# Reading a binder interface on an antitoxin domain

## The target and its site

The target is an antitoxin Xre/MbcA/ParS-like toxin-binding domain-containing protein from Alteromonadales; the sequence used may be one domain of it. Antitoxins of this kind typically neutralize a partner toxin.

Target sequence: MLDEYAVIKAQKILQNWKASSVQIDSILPLGVNETELEERSRLILQIDQALKIMFNNPDNINGFMRMPNHNGTFKGKTPLEVVSSGGLNELIKVLDHLKEGLFIK

The binder is a minibinder, a small helical protein of 84 residues.

Starting binder sequence: GLEILEEIIEFLKELKEKSKKEGQPLYALFLEEGVEKLEILKEIAEKSGKGEKVNKFFEKNEEKFRKDPLAIFYSFKTLSEILQ

A model of the two together, with the target as the first chain:
């Protein structure tokens, strides 16, 4: 039972991050099973929500994904590059990184 | 009290202007938001009497923040703990 709205929202978020069509196909491959597609979509939505807590300016919210980041999670790559190369596990790593940095006690 | 934090704020302001002149307006927007958040933090630290602890946090991390200003945005969890 695929949540098509979550997939469409995730695709829009990837476009806002200015991911290329190749990057979108890597991050959110429509050919995977429905469970994995929903999980990837939810992770993308949660990353977007975390960025909106971190930044107020939409250009900074979306621009974070395109800025080289020297934190150990990103190792000098952009967050967009990280999630494009690793798929589901890299989405989890990026989300966990953001949640850890943003939580107050 | 908050001398190191003030130095970091001034550094970010200078880097913001340099970024605008060098054609990096998106990075300048990150720096502008960073300055805004740190100015608010400074006011909270002064009012709460926790200025020395907050300043020591920035002293410990000054080199990291000067090399990677984006790291400042991850520091608010730790700073919130200090302010409690």
């Amino acid at each position: 039972m695929l949540d098509e709205y979550a997939v469409i929202k995730a695709q829009k978020i990837l476009q806002n991050w200015k991911a290329s069509s190749v990057q979108i196909d890597s991050i959110l491959p429509l050919g995977v099973n429905e469970t994995e597609l929903e999980e990837r979509s939810r992770l993308i939505l949660q990353i977007d929500q975390a960025l909106k807590i971190m930044f107020n300016n939409p250009d900074n919210i979306n621009g974070f994904m395109r800025m080289p980041n020297h934190n150990g999670t990103f190792k000098g790559k952009t967050p967009l590059e990280v999630v494009s190369s690793g798929g589901l596990n890299e989405l989890i790593k990026v989300l966990d990184h953001l949640k850890e940095g943003l939580f107050i006690k | 009290g908050l001398e190191i934090l003030e130095e970091i704020i001034e550094f970010l302001k200078e880097l913001k202007e340099k970024s605008k002149k060098e054609g990096q307006p998106l990075y300048a927007l990150f720096l502008e938001e960073g300055v805004e958040k740190l100015e608010i933090l400074k006011e909270i630290a002064e009012k709460s009497g926790k200025g020395e602890k907050v300043n020591k946090f920035f002293e410990k991390n000054e080199e990291k923040f000067r090399k990677d200003p984006l790291a400042i945005f991850y520091s608010f969890k730790t700073l919130s703990e200090i302010l409690q």

The site on the target combines greasy and polar surface. A stretch around M54, F55 and N56 leads into a helix carrying N60, G63 and F64, with M67 just beyond it. A second helix offers H97 and G101, followed by F103. The binder covers this surface with its helices 2 and 4. From helix 2, Y27 and F30 pack on the target, L29 reaches N60 through its backbone, and E33 hydrogen-bonds to the asparagines. From helix 4 come F73, Y74 and K77.

Each mutant below changes the working design, meaning the best version so far, which is at first the starting binder. The structures and the shifts in binding alike are a computational model's predictions; nobody has observed them in an experiment.

## Helix 2 and the target's asparagines

The first mutant is E33W. In the working design, E33 packs on the target's F55 and N56, and its side chain hydrogen-bonds to N60 and to the backbone of N56. For the E33W variant, the interface with the target is predicted to bind far worse, so E33 stays. The model gives no reliable placement for W33. A likely reason is that tryptophan brings bulk but no negative charge to a polar spot.

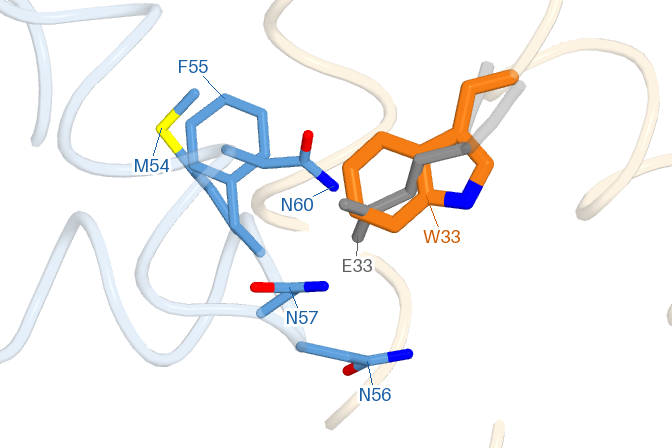
Close-up of E33W, with the old side chain in gray, the new one in orange and the target's M54, F55, N56, N57 and N60 in blue. Here and below, any dashes link polar atoms that lie close in one sampled model; only those that persist from model to model count as bonds in the text.

The next mutant, E33Q/K77F, pairs a substitution at the same glutamate with one on helix 4, where K77 packs on the target's F103. Assessed with both, the binder is predicted to underperform the working design by a wide margin, and neither is kept. No trustworthy new contacts can be read. Glutamine is close to glutamate in size but uncharged, so lost charge may matter, though K77F could share the blame.

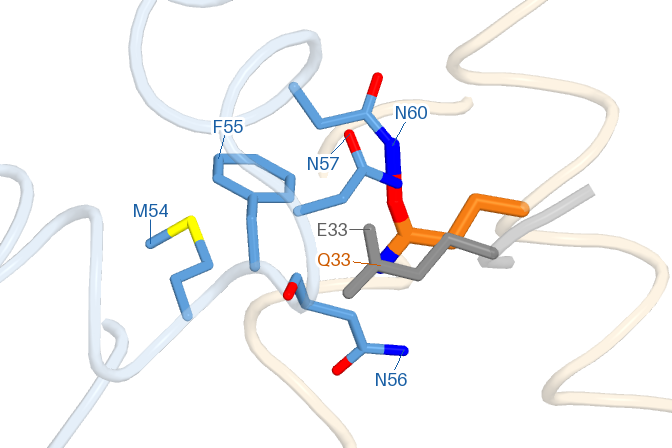
Close-up of E33Q beside the target's M54, F55, N56, N57 and N60.

L29F/F30K changes two neighbors. L29 makes a backbone hydrogen bond to the target's N60, while F30 packs on F55, N60, G63, F64 and M67. Carrying L29F/F30K, the binder forms a predicted interaction with the target that is far weaker than that of the working design, which stays unchanged. The new side chains have no dependable position. Putting a charged lysine where an aromatic ring met greasy residues is a plausible cause, but the pair does not isolate it.

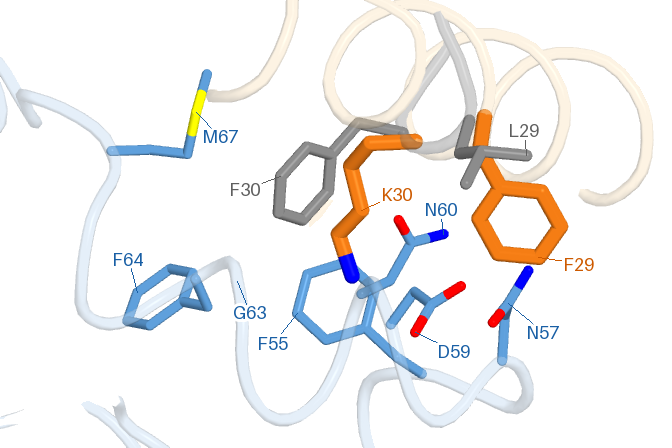
F30K and L29F laid onto the earlier design's pose, near the target's F55, N57, D59, N60, G63, F64 and M67.

E33Q returns in E33Q/E81Q. E33 still holds its asparagine contacts, and E81, on helix 4, only grazes the target's K105. Once both substitutions are in the sequence, predicted affinity is much lower, and the working design keeps both glutamates. The model is again unsure where the new residues sit. Each substitution removes a negative charge, which may be the common problem; how much each contributes is unknown.

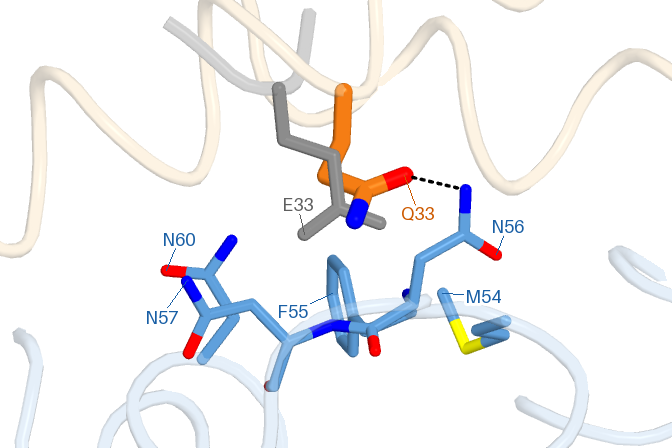
Close-up of E33Q, with the target's M54, F55, N56, N57 and N60 drawn.

F30L/E33D makes two milder changes: leucine is still greasy, and aspartate is still negative. The residues replaced are the ring packed across F55, N60, G63, F64 and M67, and the glutamate bonded to N56 and N60. The predicted effect of F30L/E33D on binding is strongly unfavorable, and the pair is dropped. Its contacts cannot be read with any certainty. Both new side chains are smaller, so they may fill or reach less of the site.

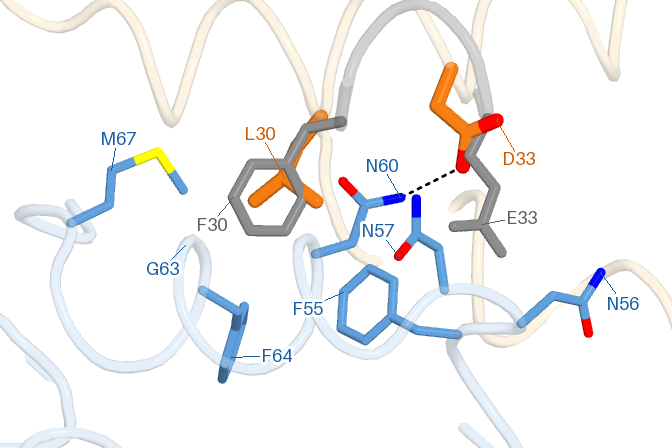
Close-up of F30L and E33D near the target's F55, N56, N57, N60, G63, F64 and M67.

E33M tests the glutamate's position alone again, replacing a side chain that packs on F55 and N56 and hydrogen-bonds to the target with a flexible, greasy one. For the E33M variant, the interface with the target is predicted to bind far worse, and E33 remains. M33 has no well-defined place in the model. Methionine may suit F55, but it is uncharged and a poor replacement for hydrogen bonds to asparagine.

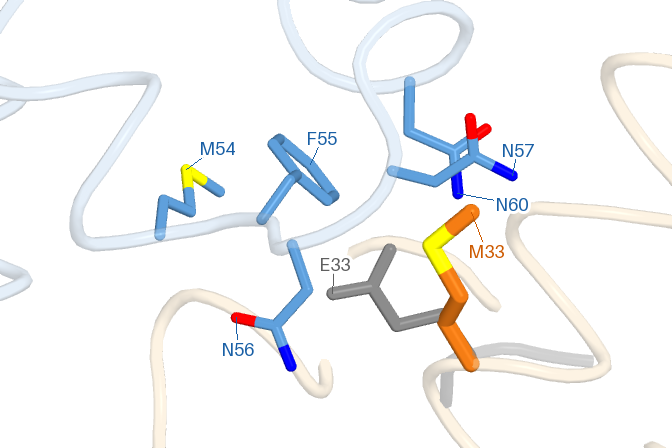
E33M laid onto the earlier design's pose, with the target's M54, F55, N56, N57 and N60.

## Y74 and the surfaces around it

Y74L/Q84N moves to helix 4. Y74 packs on the target's M54, H97 and G101 and hydrogen-bonds to H97; Q84, in the binder's final loop, has no steady contact. Assessed with Y74L/Q84N, the binder is predicted to underperform the working design, plainly but not drastically, and Y74 stays. The model cannot place L74 securely. Leucine is greasy but has neither a ring nor a hydroxyl, so losing the bond to H97 is a reasonable suspect.

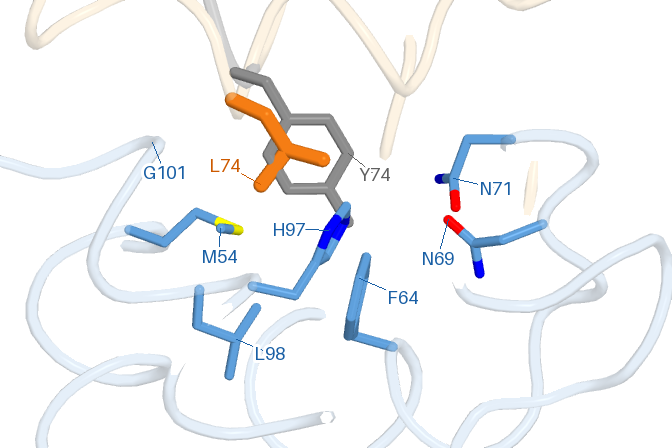
Close-up of Y74L beside the target's M54, F64, N69, N71, H97, L98 and G101.

Y27W/Y74F keeps both positions aromatic. Y27 packs on the target's M67, and Y74 holds the contacts just described. Carrying Y27W/Y74F, the binder forms a predicted interaction with the target that is weaker than that of the working design, so both tyrosines stay. New contacts remain unclear. Phenylalanine keeps the ring of Y74 but lacks its hydroxyl, which again points to the H97 bond, although Y27W may contribute.

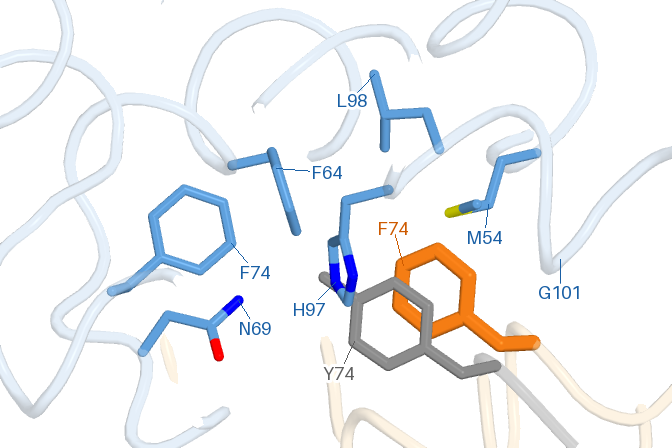
Close-up of Y74F, with the target's M54, F64, N69, F74, H97, L98 and G101.

Y27E changes only the helix 2 tyrosine, whose one listed partner is the target's M67. Once Y27E is in the sequence, predicted affinity is higher, and E27 joins the working design. E27 still packs on M67. Elsewhere, the binder's K60 gains a hydrogen bond to the backbone of the target's K105, and T78 gains one to the backbone of I104. The contacts at position 27 itself do not explain the improvement.

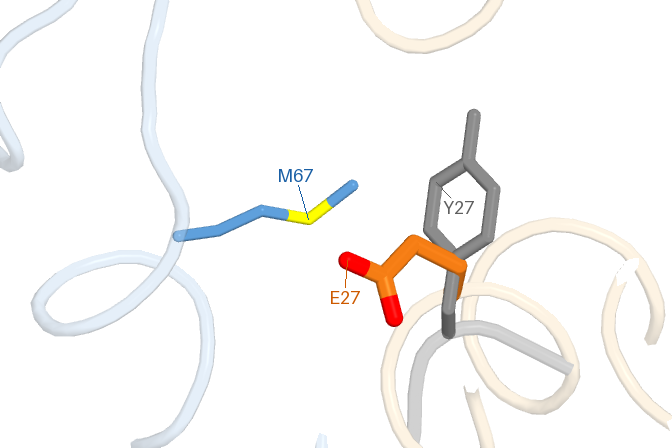
Close-up of Y27E beside the target's M67.

L29F/Y74R acts on this new working design. L29 bonds to N60 through its backbone, and Y74 now packs on I104 as well as M54, H97 and G101, still bonded to H97. The predicted effect of L29F/Y74R on binding is strongly unfavorable, and neither substitution is carried forward. The model offers no firm placement for them. Arginine's positive charge may sit badly among M54, G101 and I104, but L29F is a second possible cause.

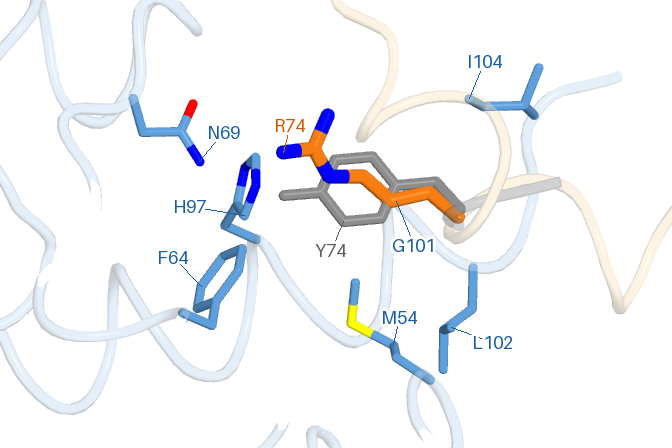
Y74R laid onto the earlier design's pose, near the target's M54, F64, N69, H97, G101, L102 and I104.

Y74Q is a single substitution at the same tyrosine, with the same packing and H97 bond at stake. For the Y74Q variant, the interface with the target is predicted to bind far worse, and Y74 is retained. Where Q74 goes is uncertain. Glutamine can form hydrogen bonds but has no aromatic ring, so polarity alone probably cannot replace tyrosine here.

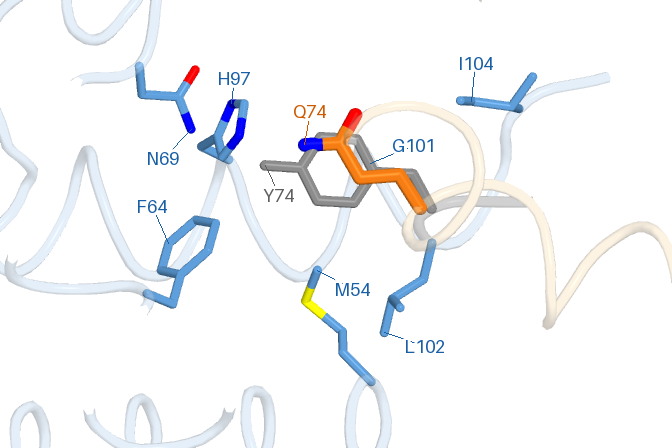
Y74Q laid onto the earlier design's pose, with the target's M54, F64, N69, H97, G101, L102 and I104.

L70P/A71Y alters the early part of helix 4. L70 lightly touches the target's F64 and N69, and A71 lightly touches I104. Assessed with L70P/A71Y, the binder is predicted to fall far short of the working design, which keeps L70 and A71. No new contacts can be trusted. Tyrosine is much larger than alanine and may crowd the surface, but L70P could equally be responsible.

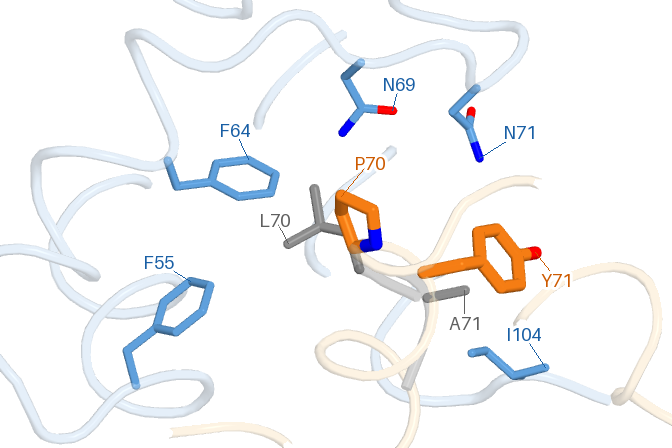
Close-up of A71Y and L70P beside the target's F55, F64, N69, N71 and I104.

F65Y/Y74D joins a helix 3 residue, F65, which makes slight contact with the target's I104, to another test of Y74 and its packing and H97 bond. Carrying F65Y/Y74D, the binder forms a predicted interaction with the target that is far weaker than that of the working design, and both originals stay. The mutant's contacts are unresolved. Aspartate is small and charged, a poor match for the greasy packing of Y74, though F65Y is not ruled out.

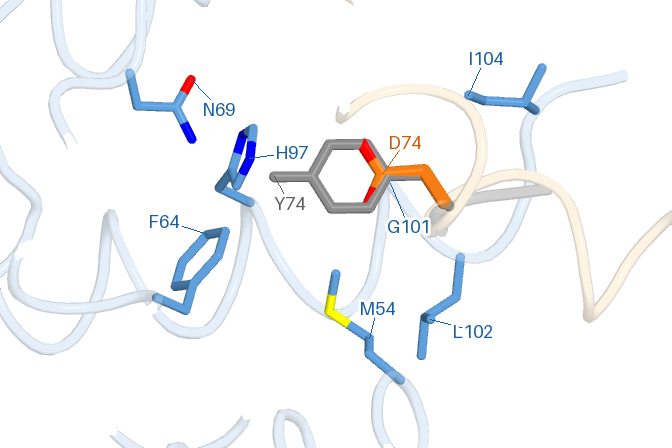
Y74D laid onto the earlier design's pose, near the target's M54, F64, N69, H97, G101, L102 and I104.

## The far ends of helices 2 and 4, and the loop between

K37M/K77D replaces two lysines. K37, on helix 2, lightly touches the target's M54 and N56; K77, on helix 4, packs on F103. Once K37M/K77D is in the sequence, predicted affinity is much lower, and both lysines stay. The replacements have no clear location in the model. Losing the positive charge at position 37 may hurt, but the pair leaves that untested.

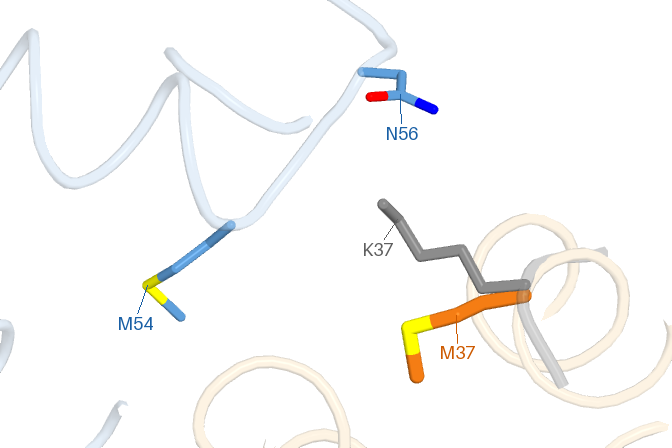
K37M laid onto the earlier design's pose, with the target's M54 and N56.

L29S/I44E makes two helix 2 residues polar. L29 touches N60 only through its backbone, and I44 has no steady contact with the target. The predicted effect of L29S/I44E on binding is favorable, and both substitutions enter the working design. S29 keeps the backbone bond and adds a side-chain hydrogen bond to N60; E44 still touches nothing steadily, and F73 loses its packing on M54. The small, polar serine suits an asparagine, which may explain part of the gain, but I44E is not tested separately.

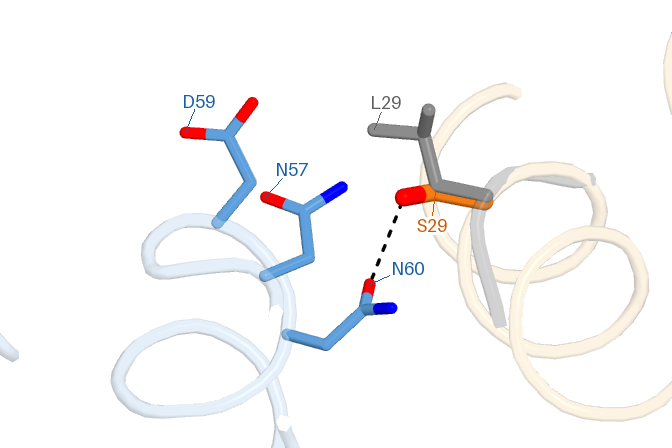
Close-up of L29S beside the target's N57, D59 and N60.

L26V/E33Y returns to the glutamate. L26 packs on the target's G63 and M67, while E33 packs on F55 and N56 and hydrogen-bonds to N60 and to the backbones of N56 and N57. For the L26V/E33Y variant, the interface with the target is predicted to bind far worse, and neither substitution is kept. Its new contacts are not readable. Tyrosine has a hydroxyl but no negative charge, a likely handicap here; L26V may add to it.

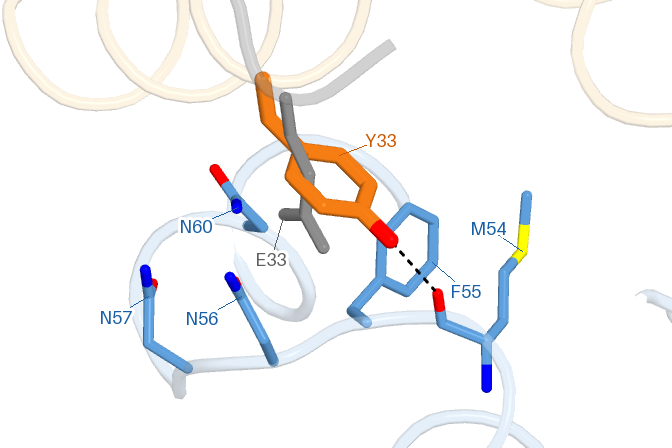
Close-up of E33Y, with the target's M54, F55, N56, N57 and N60.

D68E lengthens an acidic side chain in the loop before helix 4, where D68 has no steady contact with the target. Assessed with D68E, the binder is predicted to perform about like the working design, which keeps D68. E68 merely brushes the target's H70 and N71, and Y74 gains a backbone-to-backbone hydrogen bond with F103. Keeping the same charge at a marginal position probably changes little.

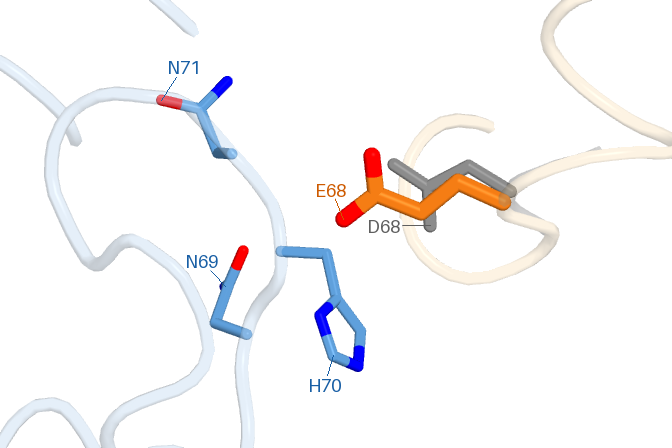
Close-up of D68E beside the target's N69, H70 and N71.

K37R/K77P revisits both lysines. K37 makes only light contact with the target's M54, F55 and N56, and K77 now packs on L102. Carrying K37R/K77P, the binder forms a predicted interaction with the target that is stronger than that of the working design, and both substitutions are adopted. R37 packs on N56 and hydrogen-bonds to the backbone of M54, while P77 still packs on L102. L26 gains packing on R66, F73 on M54 and Y74 on L98; T78 loses its bond to I104. Arginine keeps lysine's charge on a larger side chain, which may help it hold M54 and N56, but the share due to K77P is unknown.

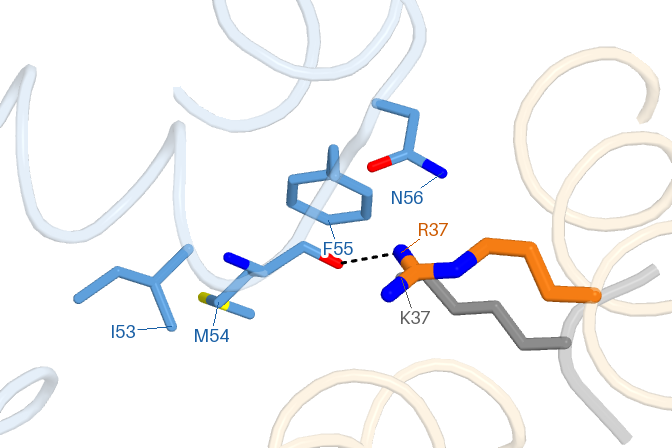
Close-up of K37R, with the target's I53, M54, F55 and N56.

## The finished interface and what the target wants

The best design overall is the last working design, carrying Y27E, L29S, K37R, I44E and K77P. It is predicted to bind far better than the starting binder.

Final binder sequence: GLEILEEIIEFLKELKEKSKKEGQPLEASFLEEGVERLEILKEEAEKSGKGEKVNKFFEKNEEKFRKDPLAIFYSFPTLSEILQ

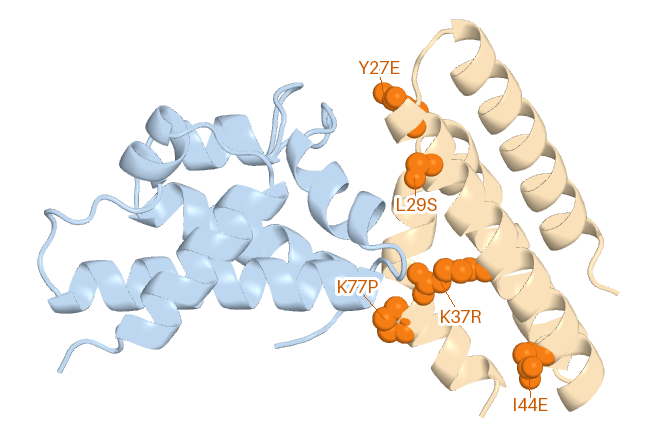
The whole final complex, with the target pale blue, the binder pale orange, and the side chains that differ from the start shown as orange spheres.

The predictions favor a binder that treats this site as two kinds of surface. Facing the target's N56, N57 and N60, they favor glutamate at position 33. Tryptophan and methionine each fail there alone, and glutamine, aspartate and tyrosine fail in company, so both charge and length seem to count. Serine at 29 adds a bond to N60, and arginine at 37 holds M54 and N56, though each arrives with a partner substitution.

Facing the greasier surface, the predictions favor a large aromatic residue at position 30, against F55, G63, F64 and M67; lysine and leucine both fare badly there, but never alone. At position 74 they favor tyrosine, which combines a ring for packing with a hydrogen bond to H97. Glutamine fails there by itself, while leucine, phenylalanine, arginine and aspartate fail alongside other changes.

Other positions allow more freedom, or less certainty. Glutamate improves position 27 while keeping contact with M67, so an aromatic is not required there. Proline at 77 is accepted together with arginine at 37, whereas the pair that puts proline at 70 and tyrosine at 71 is not, so proline has to be judged site by site. What the predictions most consistently advise against is replacing E33 or Y74, even with a residue that preserves part of its chemistry.